Scientist: The target is bacterial Na(+)-translocating NADH-quinone reductase subunit F, with this sequence: MVESKKNIHELGVNYINDLLERVGFTIHEVNVDPDHHFQIYAQFKERALLIAVRTAYHPGAGTIDETMRQRLVEEARQLKAVPHFAGLSLTTSAANDSQLDNIDEEGTYEIFFSGMIAVR

The starting nanobody, numbered sequentially rather than by an antibody scheme, is: QVQLVESGGGSAQPGGSLRLSCAVSGSISRISSMGWFRQAPGKQRELVARITISSGITNYADSVKGRFTISRDNGWNTVYLQSNSLKPEDSAVYYCNVWRVNLGRPTITVYWGQGTQVTVSS

The predicted pose of the binder on its target:
Amino acid sequence: MVESKKNIHELGVNYINDLLERVGFTIHEVNVDPDHHFQIYAQFKERALLIAVRTAYHPGAGTIDETMRQRLVEEARQLKAVPHFAGLSLTTSAANDSQLDNIDEEGTYEIFFSGMIAVR
Amino acid sequence: QVQLVESGGGSAQPGGSLRLSCAVSGSISRISSMGWFRQAPGKQRELVARITISSGITNYADSVKGRFTISRDNGWNTVYLQSNSLKPEDSAVYYCNVWRVNLGRPTITVYWGQGTQVTVSS
């Protein structure tokens, strides 16, 4: 059995990393530590983004607390990057109509992600 | 469909080495990360090492840092775990793990291998 809370955090970070690379960002840093205020530092042309990624099981969504938000904003200022937040929801009811009864060990996770938001 | 075949398990003496391999076949596009987990009798399955395919970033369990190295081939079809300085505590079934991302659906699919036994004599 895989520890679900750390795994869904890493799944969410990995998903956003893949998304950014496929739309043309260069990834400078990825941090999978959920206690770190950012998870991805990325660049597209002259615009740099510092991104906090948080993930929860549906019907919840990832959230960022005020302390982490403040740390994210301050480090983004130091790096001359724009702070962003990506909150994701995951569900284990597979959109692909999985035949597996034990989806905790193997299966498809549907992702709900409505976009990154700039943080102030 | 993704299919995973582990190999390289077996017996070792303390201080010895084993190299585990996981061959990935089938629909190998969009593989996002590959990793190794292990499960000893009576314990929960735990992460050993993971590597992201695009960024090459690795993560290791504290218990194996400095002793184990995860790597992949240039074709992204095989992931390896070089397991050095083996201890009896490393005895477990080792499972290959693969995540595949489909941005259009959007989904992440998790695949597991059948496992390969590693036994380090006490």

Colleague: All the structures and outcomes we discuss are computed, and none is a laboratory measurement.

Scientist: What happens with S32D and V101I together in the binder?

Colleague: Predicted binding is weaker. In the starting design, S32 in CDR1 hydrogen-bonds to the target's N14 and rests against D18, while V101 in CDR3 packs against Y15 and D18 on the same helix. The mutant has no reliable pose, so its contacts are unknown. An aspartate beside the target's D18 could be repelled, but neither substitution can be blamed alone.

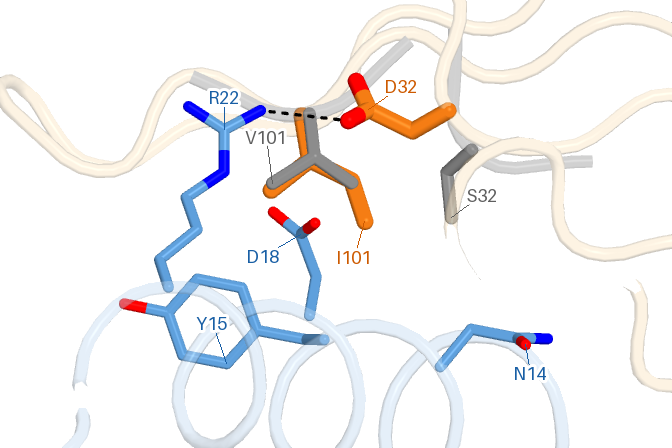
Binder substitutions V101I and S32D near the target's N14, Y15, D18 and R22, with old side chains in gray, new ones in orange and target residues in blue. The close-ups each come from a single predicted structure, whose polar contacts are dashed; the description keeps to bonds found in a majority of the models.

Scientist: And T109V, in CDR3?

Colleague: This mutant is a poorer predicted binder than the starting design. The binder's T109 both touches and hydrogen-bonds to the target's T108. Valine has a similar shape but no hydroxyl, so losing that bond is a plausible cause, though the new pose is too uncertain to confirm it.

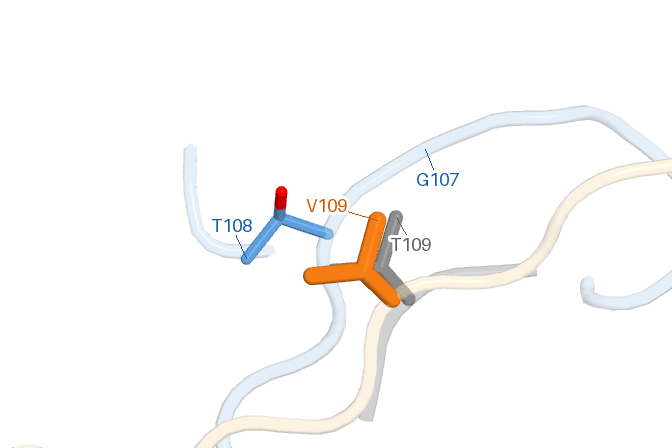
Binder substitution T109V beside the target's G107 and T108.

Scientist: What does V101T do by itself?

Colleague: It strengthens predicted binding, and the mutant becomes the current lead. Where valine packed against the target's Y15 and D18, threonine hydrogen-bonds to D18. A hydroxyl probably suits that carboxylate better than the purely hydrocarbon side chains of valine or isoleucine.

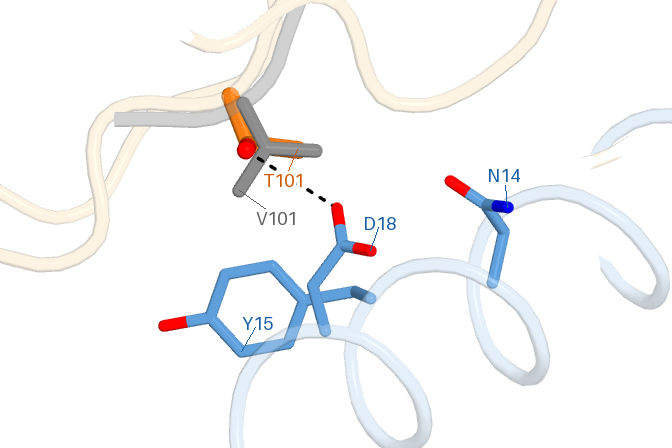
Binder substitution V101T with the target's N14, Y15 and D18.

Scientist: How does I108Y compare with that lead?

Colleague: Predicted binding is far weaker. The binder's I108, in CDR3, lies against the target's L11 and I111, and its backbone hydrogen-bonds to that of the target's Y109. No dependable pose emerges with tyrosine. My inference is that its large, polar-tipped ring fits this hydrophobic spot badly and may disturb the backbone pairing.

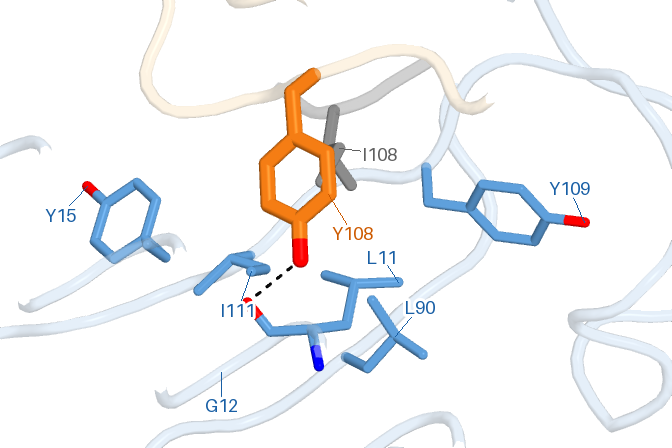
Binder substitution I108Y among the target's L11, G12, Y15, L90, Y109 and I111.

Scientist: What about V110N, two residues along?

Colleague: That gives a much poorer predicted binder. The binder's V110 packs against the target's Y109 and makes a backbone hydrogen bond with G107. Asparagine favors an extended strand less than valine does, which might loosen the pairing, but without a trustworthy pose that remains a guess.

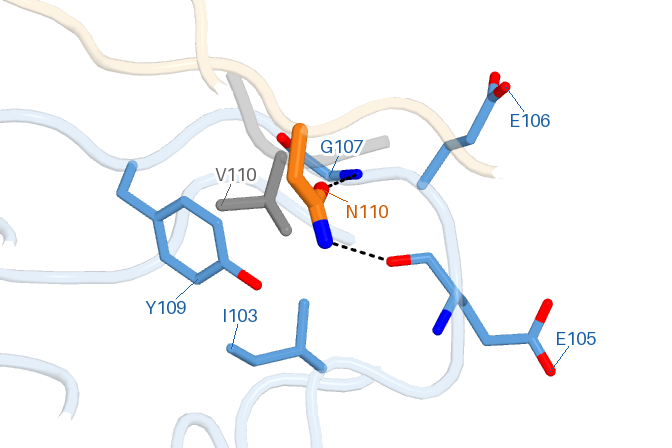
Binder substitution V110N near the target's I103, E105, E106, G107 and Y109.

Scientist: Over in CDR2, what comes of T52F?

Colleague: Predicted binding is far stronger, making this the current lead. Threonine only grazed the target's N14, whereas phenylalanine reaches N14 and N17 on the helix as well as V30 and V32. The ring seems to fill space left empty between them. Nearby, the binder's I57 gains contact with the target's E29, and the binder's N59 hydrogen-bonds to the backbone of V30 and V32, although S55 loses its bond to the target's E21.

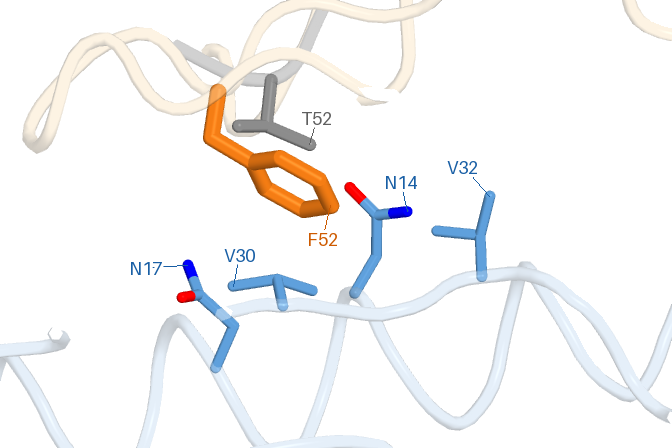
Binder substitution T52F with the target's N14, N17, V30 and V32.

Scientist: Suppose that lead takes both S55M and P106E.

Colleague: The pair weakens predicted binding. In CDR2, methionine packs against the target's E21 and I27, which serine hardly reached. In CDR3, glutamate keeps proline's backbone bond to the target's I111 but gives up its contact with Y15. The binder's T101 picks up Y15, yet S33, F52 and I57 lose contacts with the target's N14, N17 and E29, respectively. These scattered losses may outweigh the gains, and I cannot separate the two substitutions.

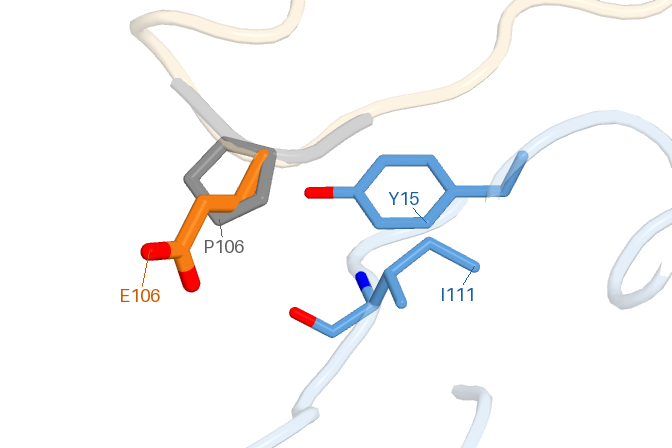
Binder substitution P106E beside the target's Y15 and I111.

Scientist: What is the effect of F52A?

Colleague: The mutant is a far poorer predicted binder than the current lead. Alanine just brushes the target's N14 and no longer reaches N17, V30 or V32. The binder's S32 and S33 lose their hydrogen bonds to N14, and I57 comes off the target's I27. A new salt bridge from the binder's R50 to the target's E10 does not make up for this. Both alanine and threonine appear too small for the space.

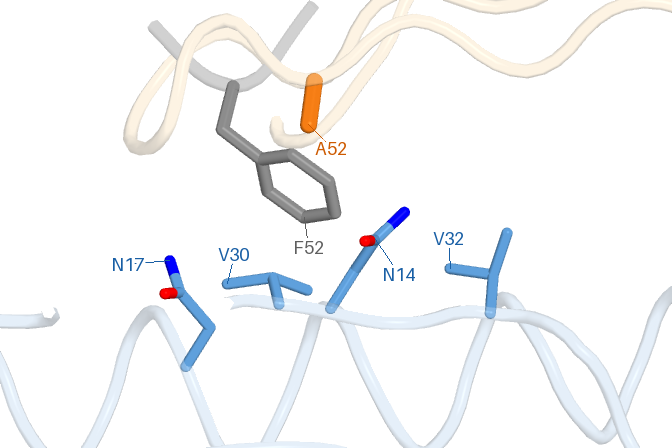
Binder substitution F52A with the target's N14, N17, V30 and V32.

Scientist: How about S32F with S54F?

Colleague: Predicted binding comes out weaker. The binder's S32 hydrogen-bonds to the target's N14 and D18, and phenylalanine can only pack against them. In CDR2, S54 scarcely met the target's E21, while F54 covers D18, E21 and R22. The pose shifts, bringing the binder's R30 near the target's similarly charged R22. The binder's N59 gains a bond to the target's E10, but S33 loses N14, and I57 loses I27 and E29. This polar helix face may favor hydrogen bonds over bulk, though either ring could be responsible.

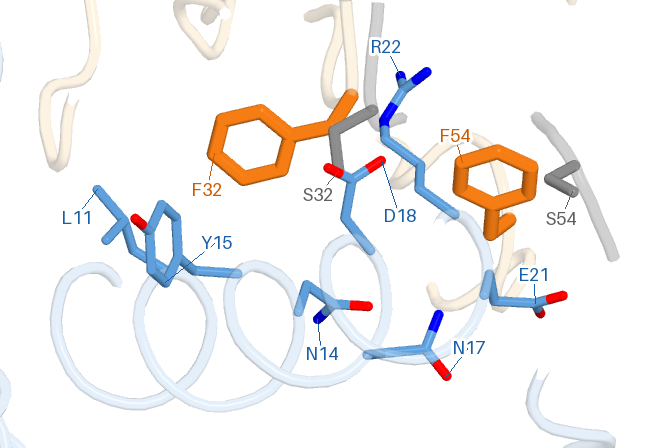
Binder substitutions S32F and S54F along the target's L11, N14, Y15, N17, D18, E21 and R22.

Scientist: And S55N combined with W99F?

Colleague: This mutant is a better predicted binder and takes over as the current lead. Asparagine hydrogen-bonds to the target's N17 and E21, where serine made only glancing contact with E21 and I27. In CDR3, phenylalanine keeps tryptophan's packing on the target's E10, L11 and N14. The binder's R50 also forms a salt bridge with E10, and its V110 reaches L11. The amide's new bonds could explain the gain, but so could a better fit around the smaller ring.

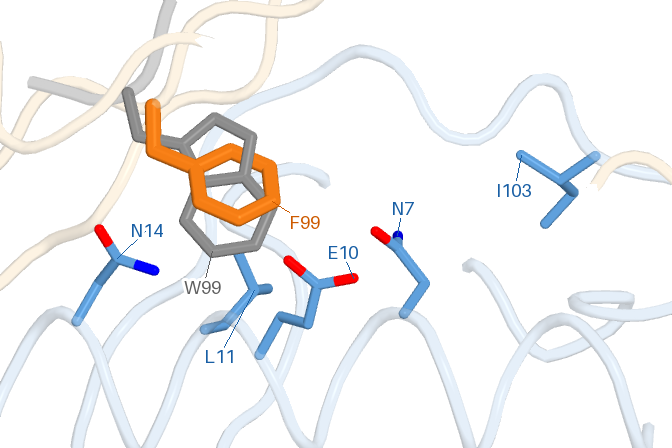
Binder substitution W99F near the target's N7, E10, L11, N14 and I103.

Scientist: Does I57L make a difference?

Colleague: Predicted binding is about the same, so the lead keeps isoleucine. Both side chains lie on the target's strand at I27, E29 and V30, and the binder's N59 adds a contact with the target's N31. The exact branching seems unimportant here.

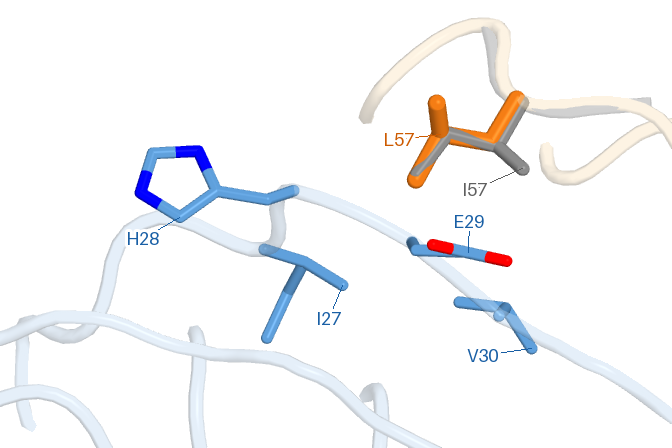
Binder substitution I57L against the target's I27, H28, E29 and V30.

Scientist: What about S54D plus F99I?

Colleague: They leave predicted binding essentially unchanged, and neither is kept. The lead's S54 hydrogen-bonds to the target's E21, and aspartate puts a like charge there instead. Isoleucine at 99 holds the target's L11 and N14 but loses E10. The binder's R30 also approaches the target's R22, and its T109 stops packing on the target's T108. These changes look unfavorable, so the contacts do not explain the tie.

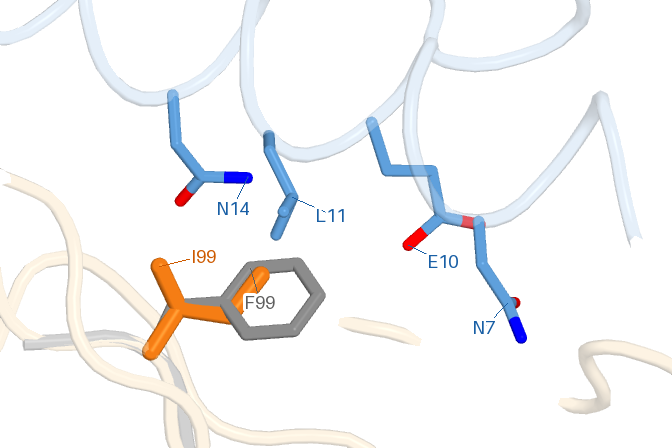
Binder substitution F99I near the target's N7, E10, L11 and N14.

Scientist: How does V110K fare?

Colleague: It is a comparable predicted binder, and valine stays. Lysine loses the packing against the target's L11 and Y109 but retains the backbone bond to G107. Given asparagine's result in an earlier lead, preserving the backbone pairing may matter more here than side-chain packing.

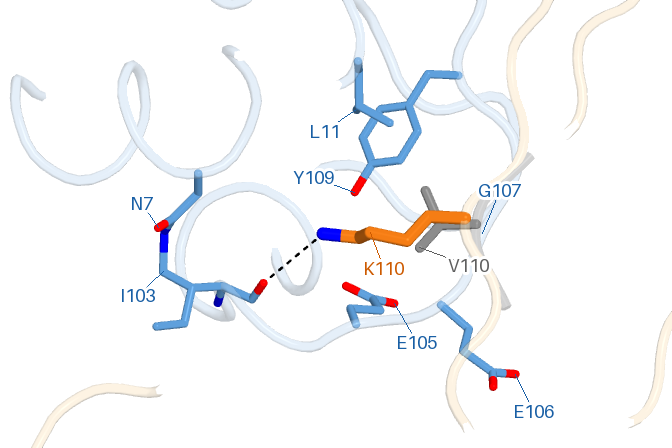
Binder substitution V110K near the target's N7, L11, I103, E105, E106, G107 and Y109.

Scientist: And I57G alongside F99I?

Colleague: Predicted binding holds roughly level, and the lead stands. Glycine gives up the target's I27 and E29 and only skims V30, while I99 again keeps L11 and N14 without E10. The binder's T109 also loses its packing on the target's T108. Perhaps neighbors compensate, since the binder's N55 now meets the target's I27 and N59 meets N31.

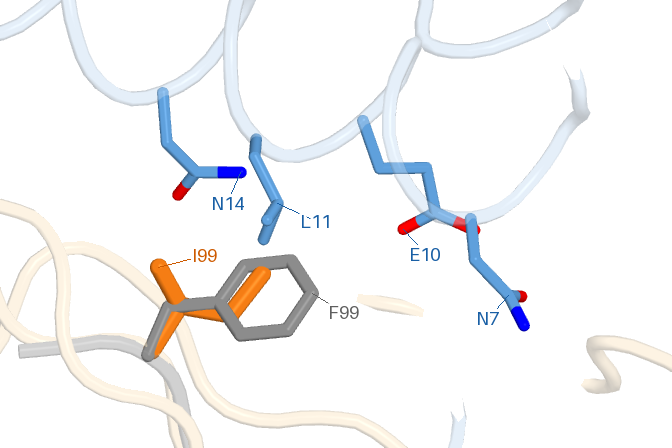
Binder substitution F99I with the target's N7, E10, L11 and N14.

Scientist: What does P106K do?

Colleague: Predicted binding is much as before, so proline remains. Lysine drops proline's packing on the target's Y15 and I111 but keeps the backbone bond to I111, while the binder's framework W112 loses its bond to the target's E106. Proline therefore seems dispensable, and losing its packing probably does not by itself explain the S55M and P106E result.

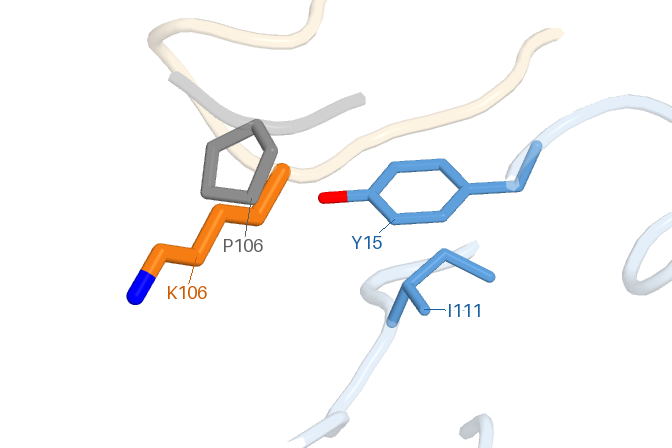
Binder substitution P106K beside the target's Y15 and I111.

Scientist: Which design is best overall?

Colleague: The one carrying T52F, S55N, W99F and V101T. It has a confidently modelled interface and is a far better predicted binder than the start: QVQLVESGGGSAQPGGSLRLSCAVSGSISRISSMGWFRQAPGKQRELVARIFISNGITNYADSVKGRFTISRDNGWNTVYLQSNSLKPEDSAVYYCNVFRTNLGRPTITVYWGQGTQVTVSS

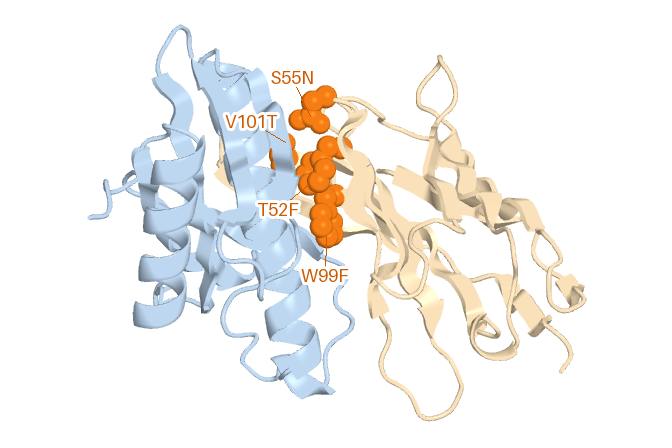
The final complex, with the target in pale blue, the binder in pale orange and side chains that differ from the start as orange spheres.

Scientist: So what does this target want from a binder?

Colleague: The predictions favor a large hydrophobic ring at binder position 52, between the target's N14, N17, V30 and V32. They favor small polar side chains facing the target's N14, N17, D18 and E21, most clearly threonine at 101, with S32 and N55 supported only by paired substitutions. CDR3 should keep its backbone bonds to the target's G107, Y109 and I111, along with an aliphatic side chain at binder position 108 and a hydroxyl at 109.

Binder positions 57 and 99 look more tolerant, and lysine is accepted at 106 or 110. The models argue against a small residue at 52, tyrosine at 108, valine at 109 and asparagine at 110, and less certainly against aspartate at 32 or phenylalanines at both 32 and 54.